Editing a minibinder against phosphoglycolate phosphatase

The target was phosphoglycolate phosphatase from Hyphomicrobiales.

Target sequence: MVRAYGRILRQLRSEPDFAERPFDGIATLLRDLNNAPPVTLGIATGHTSAAVIPALEALGWRQYFRTVQAADMAPSKPHPGMLLQALDATGARAEQAVFIGDTSFDMEMARAAKLEGIGVTWGYHSADRLFAAGAHRIARSVEELRSLLCVH

Starting binder: SRERLRELFERLYDLAEELWRRPKGDDEEEVQSLTQELDSMYESGGDSPERVEAFIEELEAVARRMA

Modelled complex:
């Protein structure tokens, strides 16, 4: 199973007034997913590999991700290229993978790659916009996302 | 403000989705570059409303050229 979370994490890290609790919730989720076989994690990001790899290393998160799909490696969202490359790199089948994102382009990318799209509402796009773009399910909190992913 | 950024990103994605849906022809690389820049700006998370507004103006200019 291939999943990607990169976009949401950068938004939370960049806000100067934001409490660390949402960041801690994502960090805990990533750790728990990494410890919950048979889950395989990946990232699809609009940043270049030169930007994202050092950031993951600084956070101590590089080892969580079997694949990192960056802007210099594939066509940008909503083109499905990043997700298709992630499936190839992991050997995963599309029907057993989910993509998690917070924009209409994330959901359109997942649809085009034939993955289930889970939209999260703590970005700037509404649940209605995410559903219209092809989200299969919506999580309104990190707790709800954990429940959808069956992580306890 | 966060609500102002939300409104601006909704407008920005409306424009980008319109450009993405058009037959691109010779403009395909430009549209791909703009969607990459959009994704990078959104993922940075600390951009000001002024930067988002300027990018909206850029996309509007591209849409007029492609019309």
């Amino acid at each position: 199973m291939v999943r990607a979370y990169g976009r949401i994490l950068r938004q939370l890290r960049s806000e100067p007034d934001f409490a660390e609790r949402p960041f801690d919730g994502i960090a805990t989720l990533l750790r728990d997913l990494n410890n919950a076989p048979p889950v395989t994690l990946g990232i699809a990001t609009g940043h270049t590999s030169a930007a994202v790899i050092p950031a993951l290393e600084a956070l101590g998160w590089r080892q969580y991700f079997r694949t990192v799909q960056a802007a210099d490696m594939a066509p940008s969202k909503p083109h499905p290229g990043m997700l298709l490359q992630a499936l190839d790199a992991t050997g995963a089948r599309a029907e057993q993978a989910v993509f998690i994102g917070d924009t209409s382009f994330d959901m359109e990318m997942a649809r085009a790659a034939k993955l289930e799209g889970i939209g999260v509402t703590w970005g700037y796009h509404s649940a209605d916009r995410l559903f219209a773009a092809g989200a299969h399910r919506i999580a309104r909190s990190v707790e709800e996302l954990r429940s959808l992913l069956c992580v306890h | 403000s966060r609500e102002r950024l939300r409104e601006l990103f909704e407008r920005l994605y409306d424009l980008a989705e319109e450009l993405w849906r058009r037959p691109k022809g010779d403009d395909e690389e430009e549209v791909q570059s703009l969607t990459q820049e959009l994704d990078s700006m959104y993922e940075s998370g600390g951009d000001s409303p002024e930067r988002v507004e300027a990018f909206i103006e850029e996309l509007e200019a591209v849409a007029r050229r492609m019309a």

All structures and binding outcomes here came from computed predictions, and none was measured.

Step 1. For R2H+Y42I+S44K, predicted binding was far down against the starting design, which remained the template. No reliable pose emerged. Binder R2 had paired with target E15, while Y42 had lain against target R7, T103 and Y124 and hydrogen-bonded to D102. Isoleucine lacks both ring and hydroxyl, a plausible cost, though the edits were not separated.

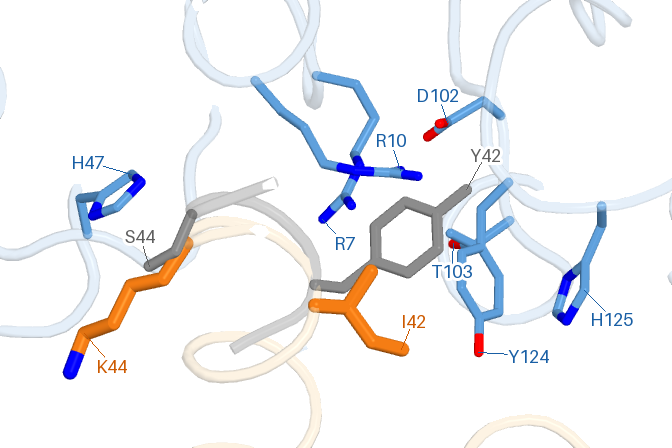
Y42I and S44K near target R7, H47, D102 and Y124, with old side chains gray, new ones orange and target residues blue. These views use one predicted model apiece and draw its polar contacts as dashes; the description keeps to bonds found in a majority of the models.

Step 2. The Y13L+Q32E+E43I variant was predicted to bind far worse and was dropped. Its placement was uncertain. Binder Y13 had rested on target T103, F105 and H125, Q32 had hydrogen-bonded to target S76, and E43 had formed salt bridges with target R7 and K77, which isoleucine cannot do.

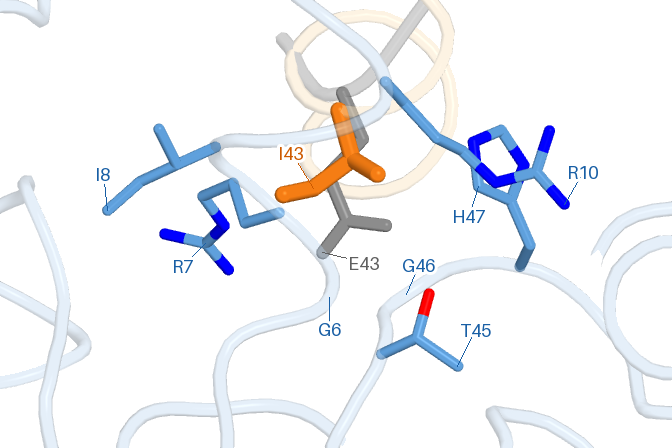
E43I, laid onto the template's pose, near target R7, T45 and H47.

Step 3. The binder bearing D14H+D39A was modelled as engaging far less tightly than the template, which stayed. Binder D14 had paired with target R129, and D39 with target R7 and K77. Removing both carboxylates probably left these basic patches poorly matched, but no dependable pose was available to confirm it.

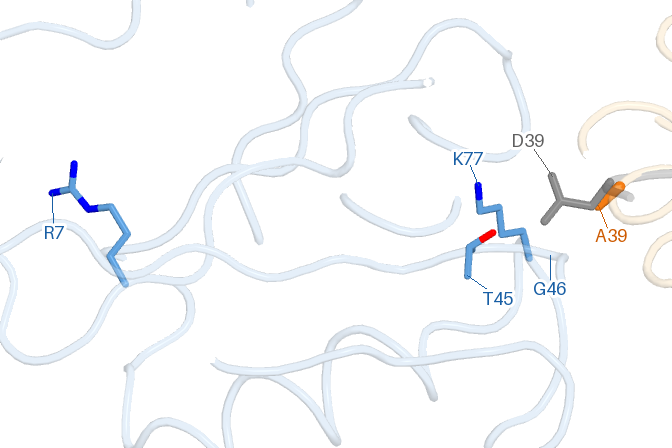
D39A near target R7, G46 and K77.

Step 4. The prediction for R2G+Y13F+L38A was reduced binding, so the template stood. Binder F13 kept the tyrosine's packing partners and added target Y124. However, G2 lost the arginine's hold on target E15, W122 and Y124, and A38 only grazed target F105. The two truncations seemed the likelier cause.

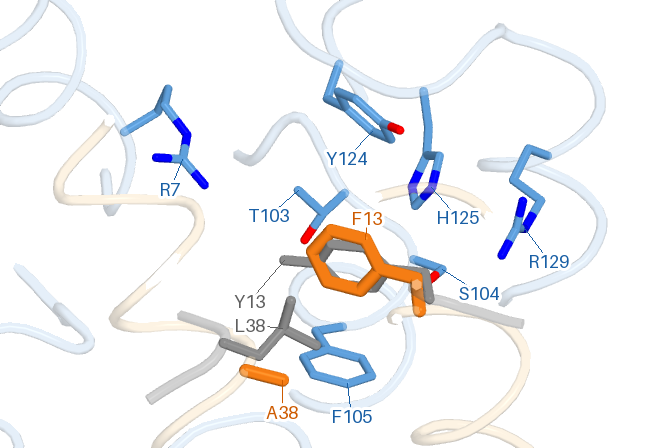
Y13F and L38A near target T103, F105, Y124 and H125.

Step 5. The E10Y+Y42A variant bound worse in the prediction and was set aside. It had no trustworthy pose. Binder E10 had scarcely reached the target, whereas Y42 had packed broadly and hydrogen-bonded to target D102 and the Y124 backbone. Together with step 1, this suggested that the tyrosine was an anchor.

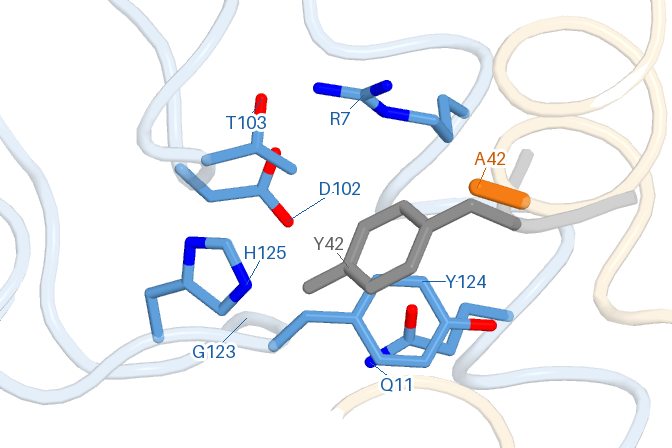
Y42A near target R7, D102, T103 and Y124.

Step 6. The binder bearing E17L+W20Y was predicted to engage more tightly and became the template. On helix 1, E17 had bonded to target S104 and R129 but sat near the like charge of target E108. Leucine packed on target F105 and E108, presumably relieving repulsion. Binder Y20 kept target P78 but lost H79, while binder E10 gained contacts with target H125, S126 and R129.

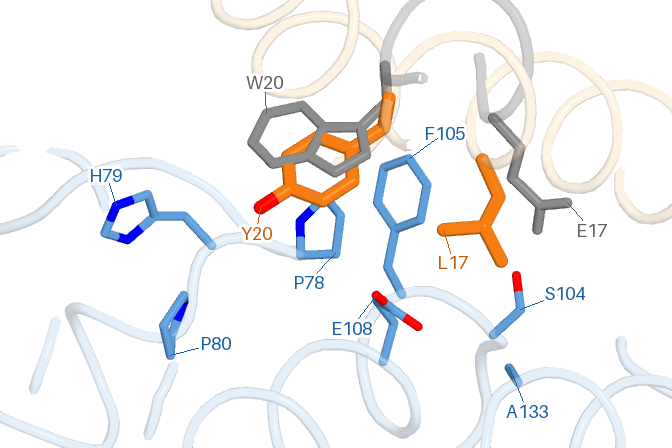
E17L and W20Y near target P78, H79, F105 and E108.

Step 7. With F9W+D39N, computed binding went up, and both edits were carried forward. Binder W9 offered a larger ring to the same partner, target Y124. In the template, D39 on helix 2 had merely leaned on target K77, without its original salt bridges. Asparagine, whose amide can donate hydrogen bonds, bonded to the K77 backbone and touched target F105.

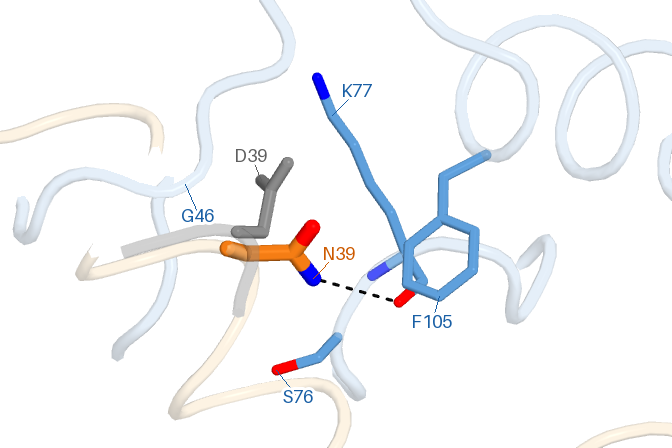
D39N near target K77 and F105.

Step 8. The T35A+S40M variant was expected to bind about as well, leaving the template unchanged. Binder A35 retained little of threonine's packing on target P78 and F105, and M40 just brushed target G46. Binder Q32 gained a hydrogen bond to the backbone of target S76, perhaps offsetting the loss.

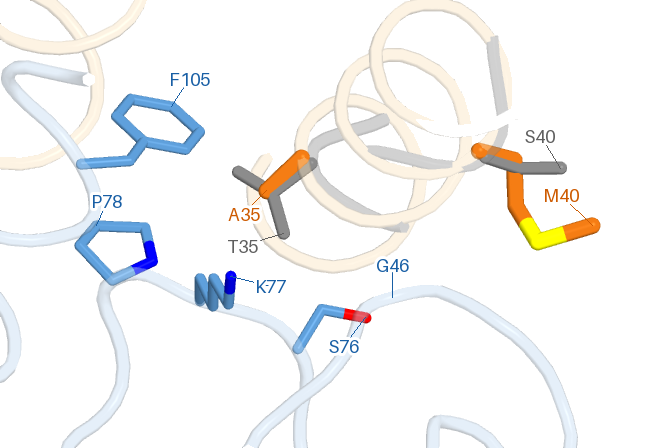
T35A and S40M near target G46, P78 and F105.

Step 9. The binder bearing W9F+Y20W+T35S engaged far less tightly in the model and was discarded. Binder F9 still met target Y124, and W20 added target H79 and E108. Yet S35 lost target P78, binder L5 left target Y124, and binder E10 lost contacts with target H125 and S126. Helix 1 may have sat less well, though the contacts hardly explained so large a fall.

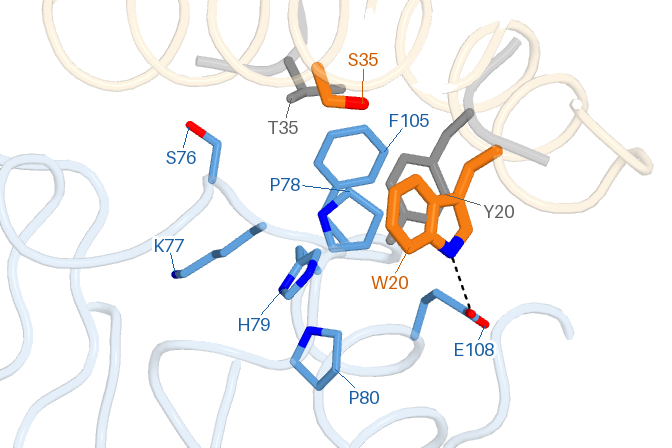
Y20W and T35S near target P78, H79, F105 and E108.

Step 10. For L5V+Y13I+E43H, the forecast was sharply lower binding, and the template was kept. The complex could not be placed reliably. Binder L5 had touched target Y124, and E43 had bonded to the backbone of target G46. As in step 2, binder position 13 lost its ring and position 43 its carboxylate together, so their contributions remained entangled.

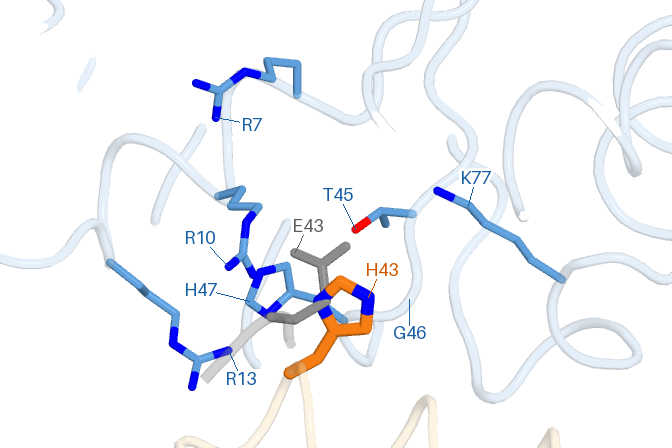
E43H near target R7, G46, H47 and K77.

Step 11. The R6S+E10Q variant was predicted to bind worse and was not kept. Locally, little seemed amiss: binder S6 added a hydrogen bond to the backbone of target Y124, and Q10 kept the glutamate's partners while bonding to target R129. The cost may have lain on helix 2, where T35 lost target P78 and L38 lost target F105.

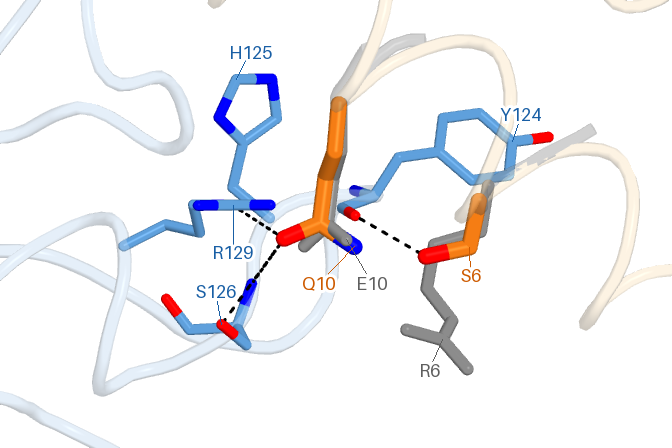
E10Q and R6S near target Y124, H125, S126 and R129.

Step 12. The binder bearing R2N+L17E+Q36M was computed to engage less tightly than the template, which held. Binder N2 lost a faint contact with target Y124, and M36 still lay on target S76. Binder E17 recovered its bonds to target S104 and R129 but again crowded target E108, while binder E10 lost target H125 and S126. This mirrored step 6 and supported leucine at position 17.

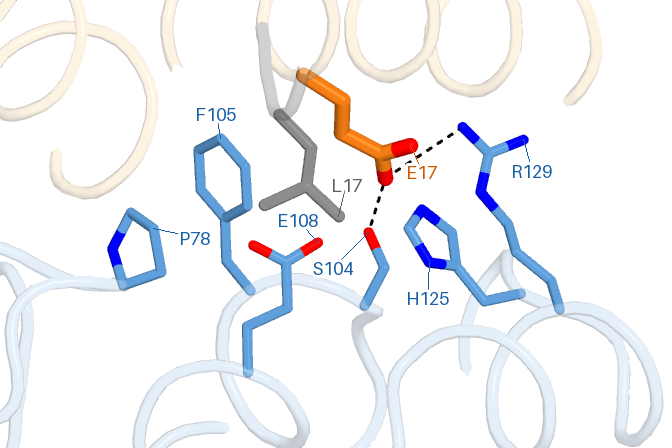
L17E near target S104, F105, E108 and R129.

Step 13. With R6W+E10R+Q36G, predicted binding fell, and the edits were dropped. Binder W6 still packed on target Y124, but R10 gave up the hydrogen bonds to target S126 and brought a positive charge beside target R129, a likely penalty. Binder G36 traded packing on target S76 for a backbone hydrogen bond, and glycine also tends to destabilize helices.

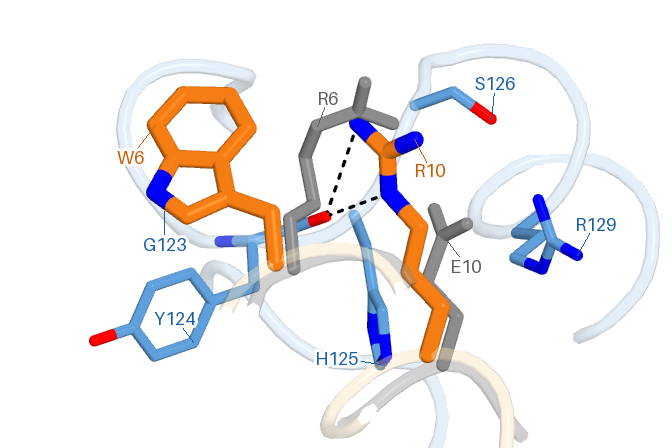
E10R and R6W near target Y124, S126 and R129.

Step 14. The A16R+Y20F variant was modelled as binding far worse and was abandoned. Binder A16 had fitted against target F105, where arginine may have been too bulky, and Y20, beside target P78, lost its hydroxyl. Without a credible pose, neither explanation could be checked.

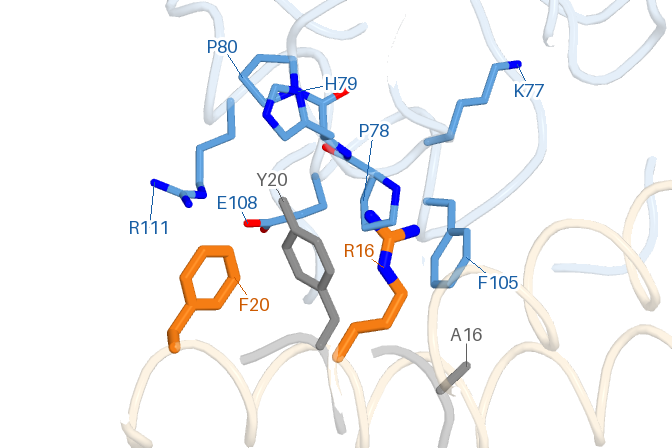
A16R and Y20F, laid onto the template's pose, near target P78, H79 and F105.

Step 15. The binder bearing L5M+L15I+P23A was expected to engage more tightly and replaced the template. Binder M5 packed on target Y124 as leucine had, while neither I15 nor A23, in the loop, made lasting target contact. New hydrogen bonds joined binder Q36 to target S76 and binder Y42 to target R10. A subtle repositioning was possible, but the edited residues' contacts did not explain the gain.

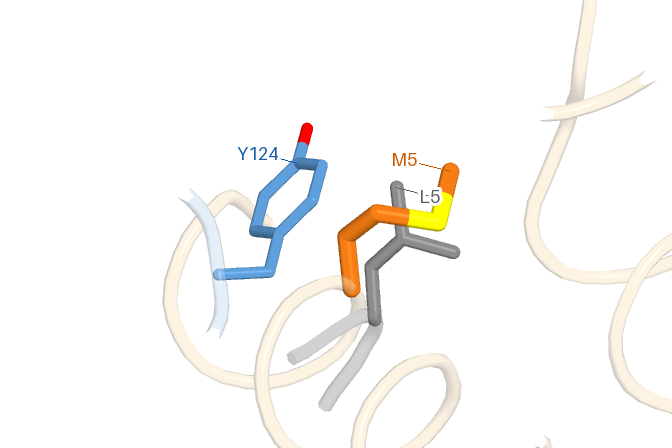
L5M beside target Y124.

Step 16. For E10D+R21Y, computed binding was down, so the template stayed. Binder D10 kept the salt bridge to target R129 but, being a methylene shorter, apparently could not reach target H125 and S126. Binder Y21 replaced a salt bridge to target E108 with packing and a hydrogen bond. Either change could have contributed.

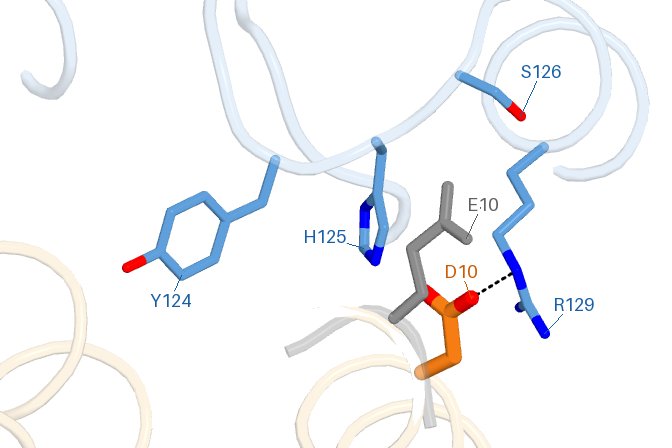
E10D near target H125, S126 and R129.

Step 17. The R21K+S40M+D47A variant was predicted to bind better and became the template. Binder K21 preserved the salt bridge to target E108, despite lying near target R111. Binder M40 packed on target H47, which it had not done in step 8, and A47 in the loop made no stable contact. Binder Y20 gained target H79, and binder Y42 gained target H125 and a bond to the Y124 backbone. No single edit could be credited.

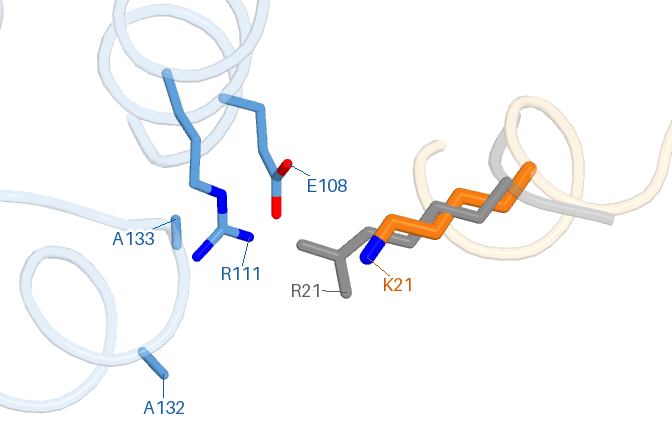
R21K near target E108 and R111.

The step 17 design was the best overall, with a confidently modelled interface and far better predicted binding than the start.

Final binder: SRERMRELWERLYDIALELYKRAKGDDEEEVQSLTQELNMMYESGGASPERVEAFIEELEAVARRMA

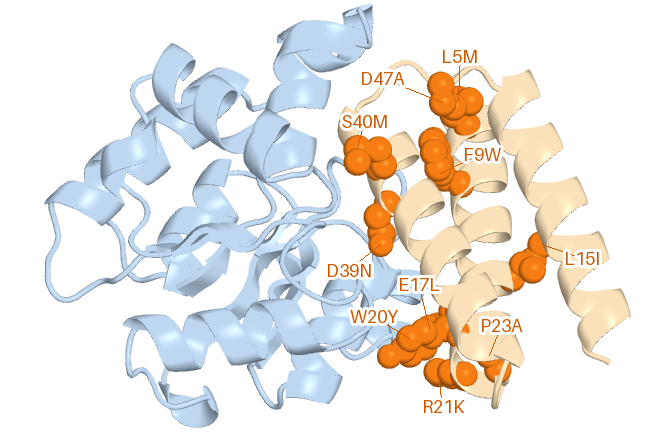
The final complex, with the target pale blue, the binder pale orange and side chains that differ from the start as orange spheres.

Although edits always came in groups, the predictions favor a recognizable pattern. On binder helix 1, R2, M5, R6 and W9 cover target Y124 with long or aromatic side chains. Aromatic Y13, small A16 and nonpolar L17 surround target F105, and Y20 meets target P78 and H79. Charges are best matched, with binder E10 and D14 facing target R129 and binder K21 facing target E108.

On binder helix 2, the predictions favor polar Q32, T35 and Q36 along target S76, and an amide at position 39 for the backbone of target K77. They also favor tyrosine at binder position 42 for target D102 and Y124, and glutamate at position 43 between target R7 and K77.

The changes to avoid, each seen in variants with poorer predicted binding, are losing the ring at binder position 13 or 42, losing the carboxylate at 14 or 43, adding bulk at 16, restoring an acid at 17, and shortening or reversing the charge of the glutamate at 10.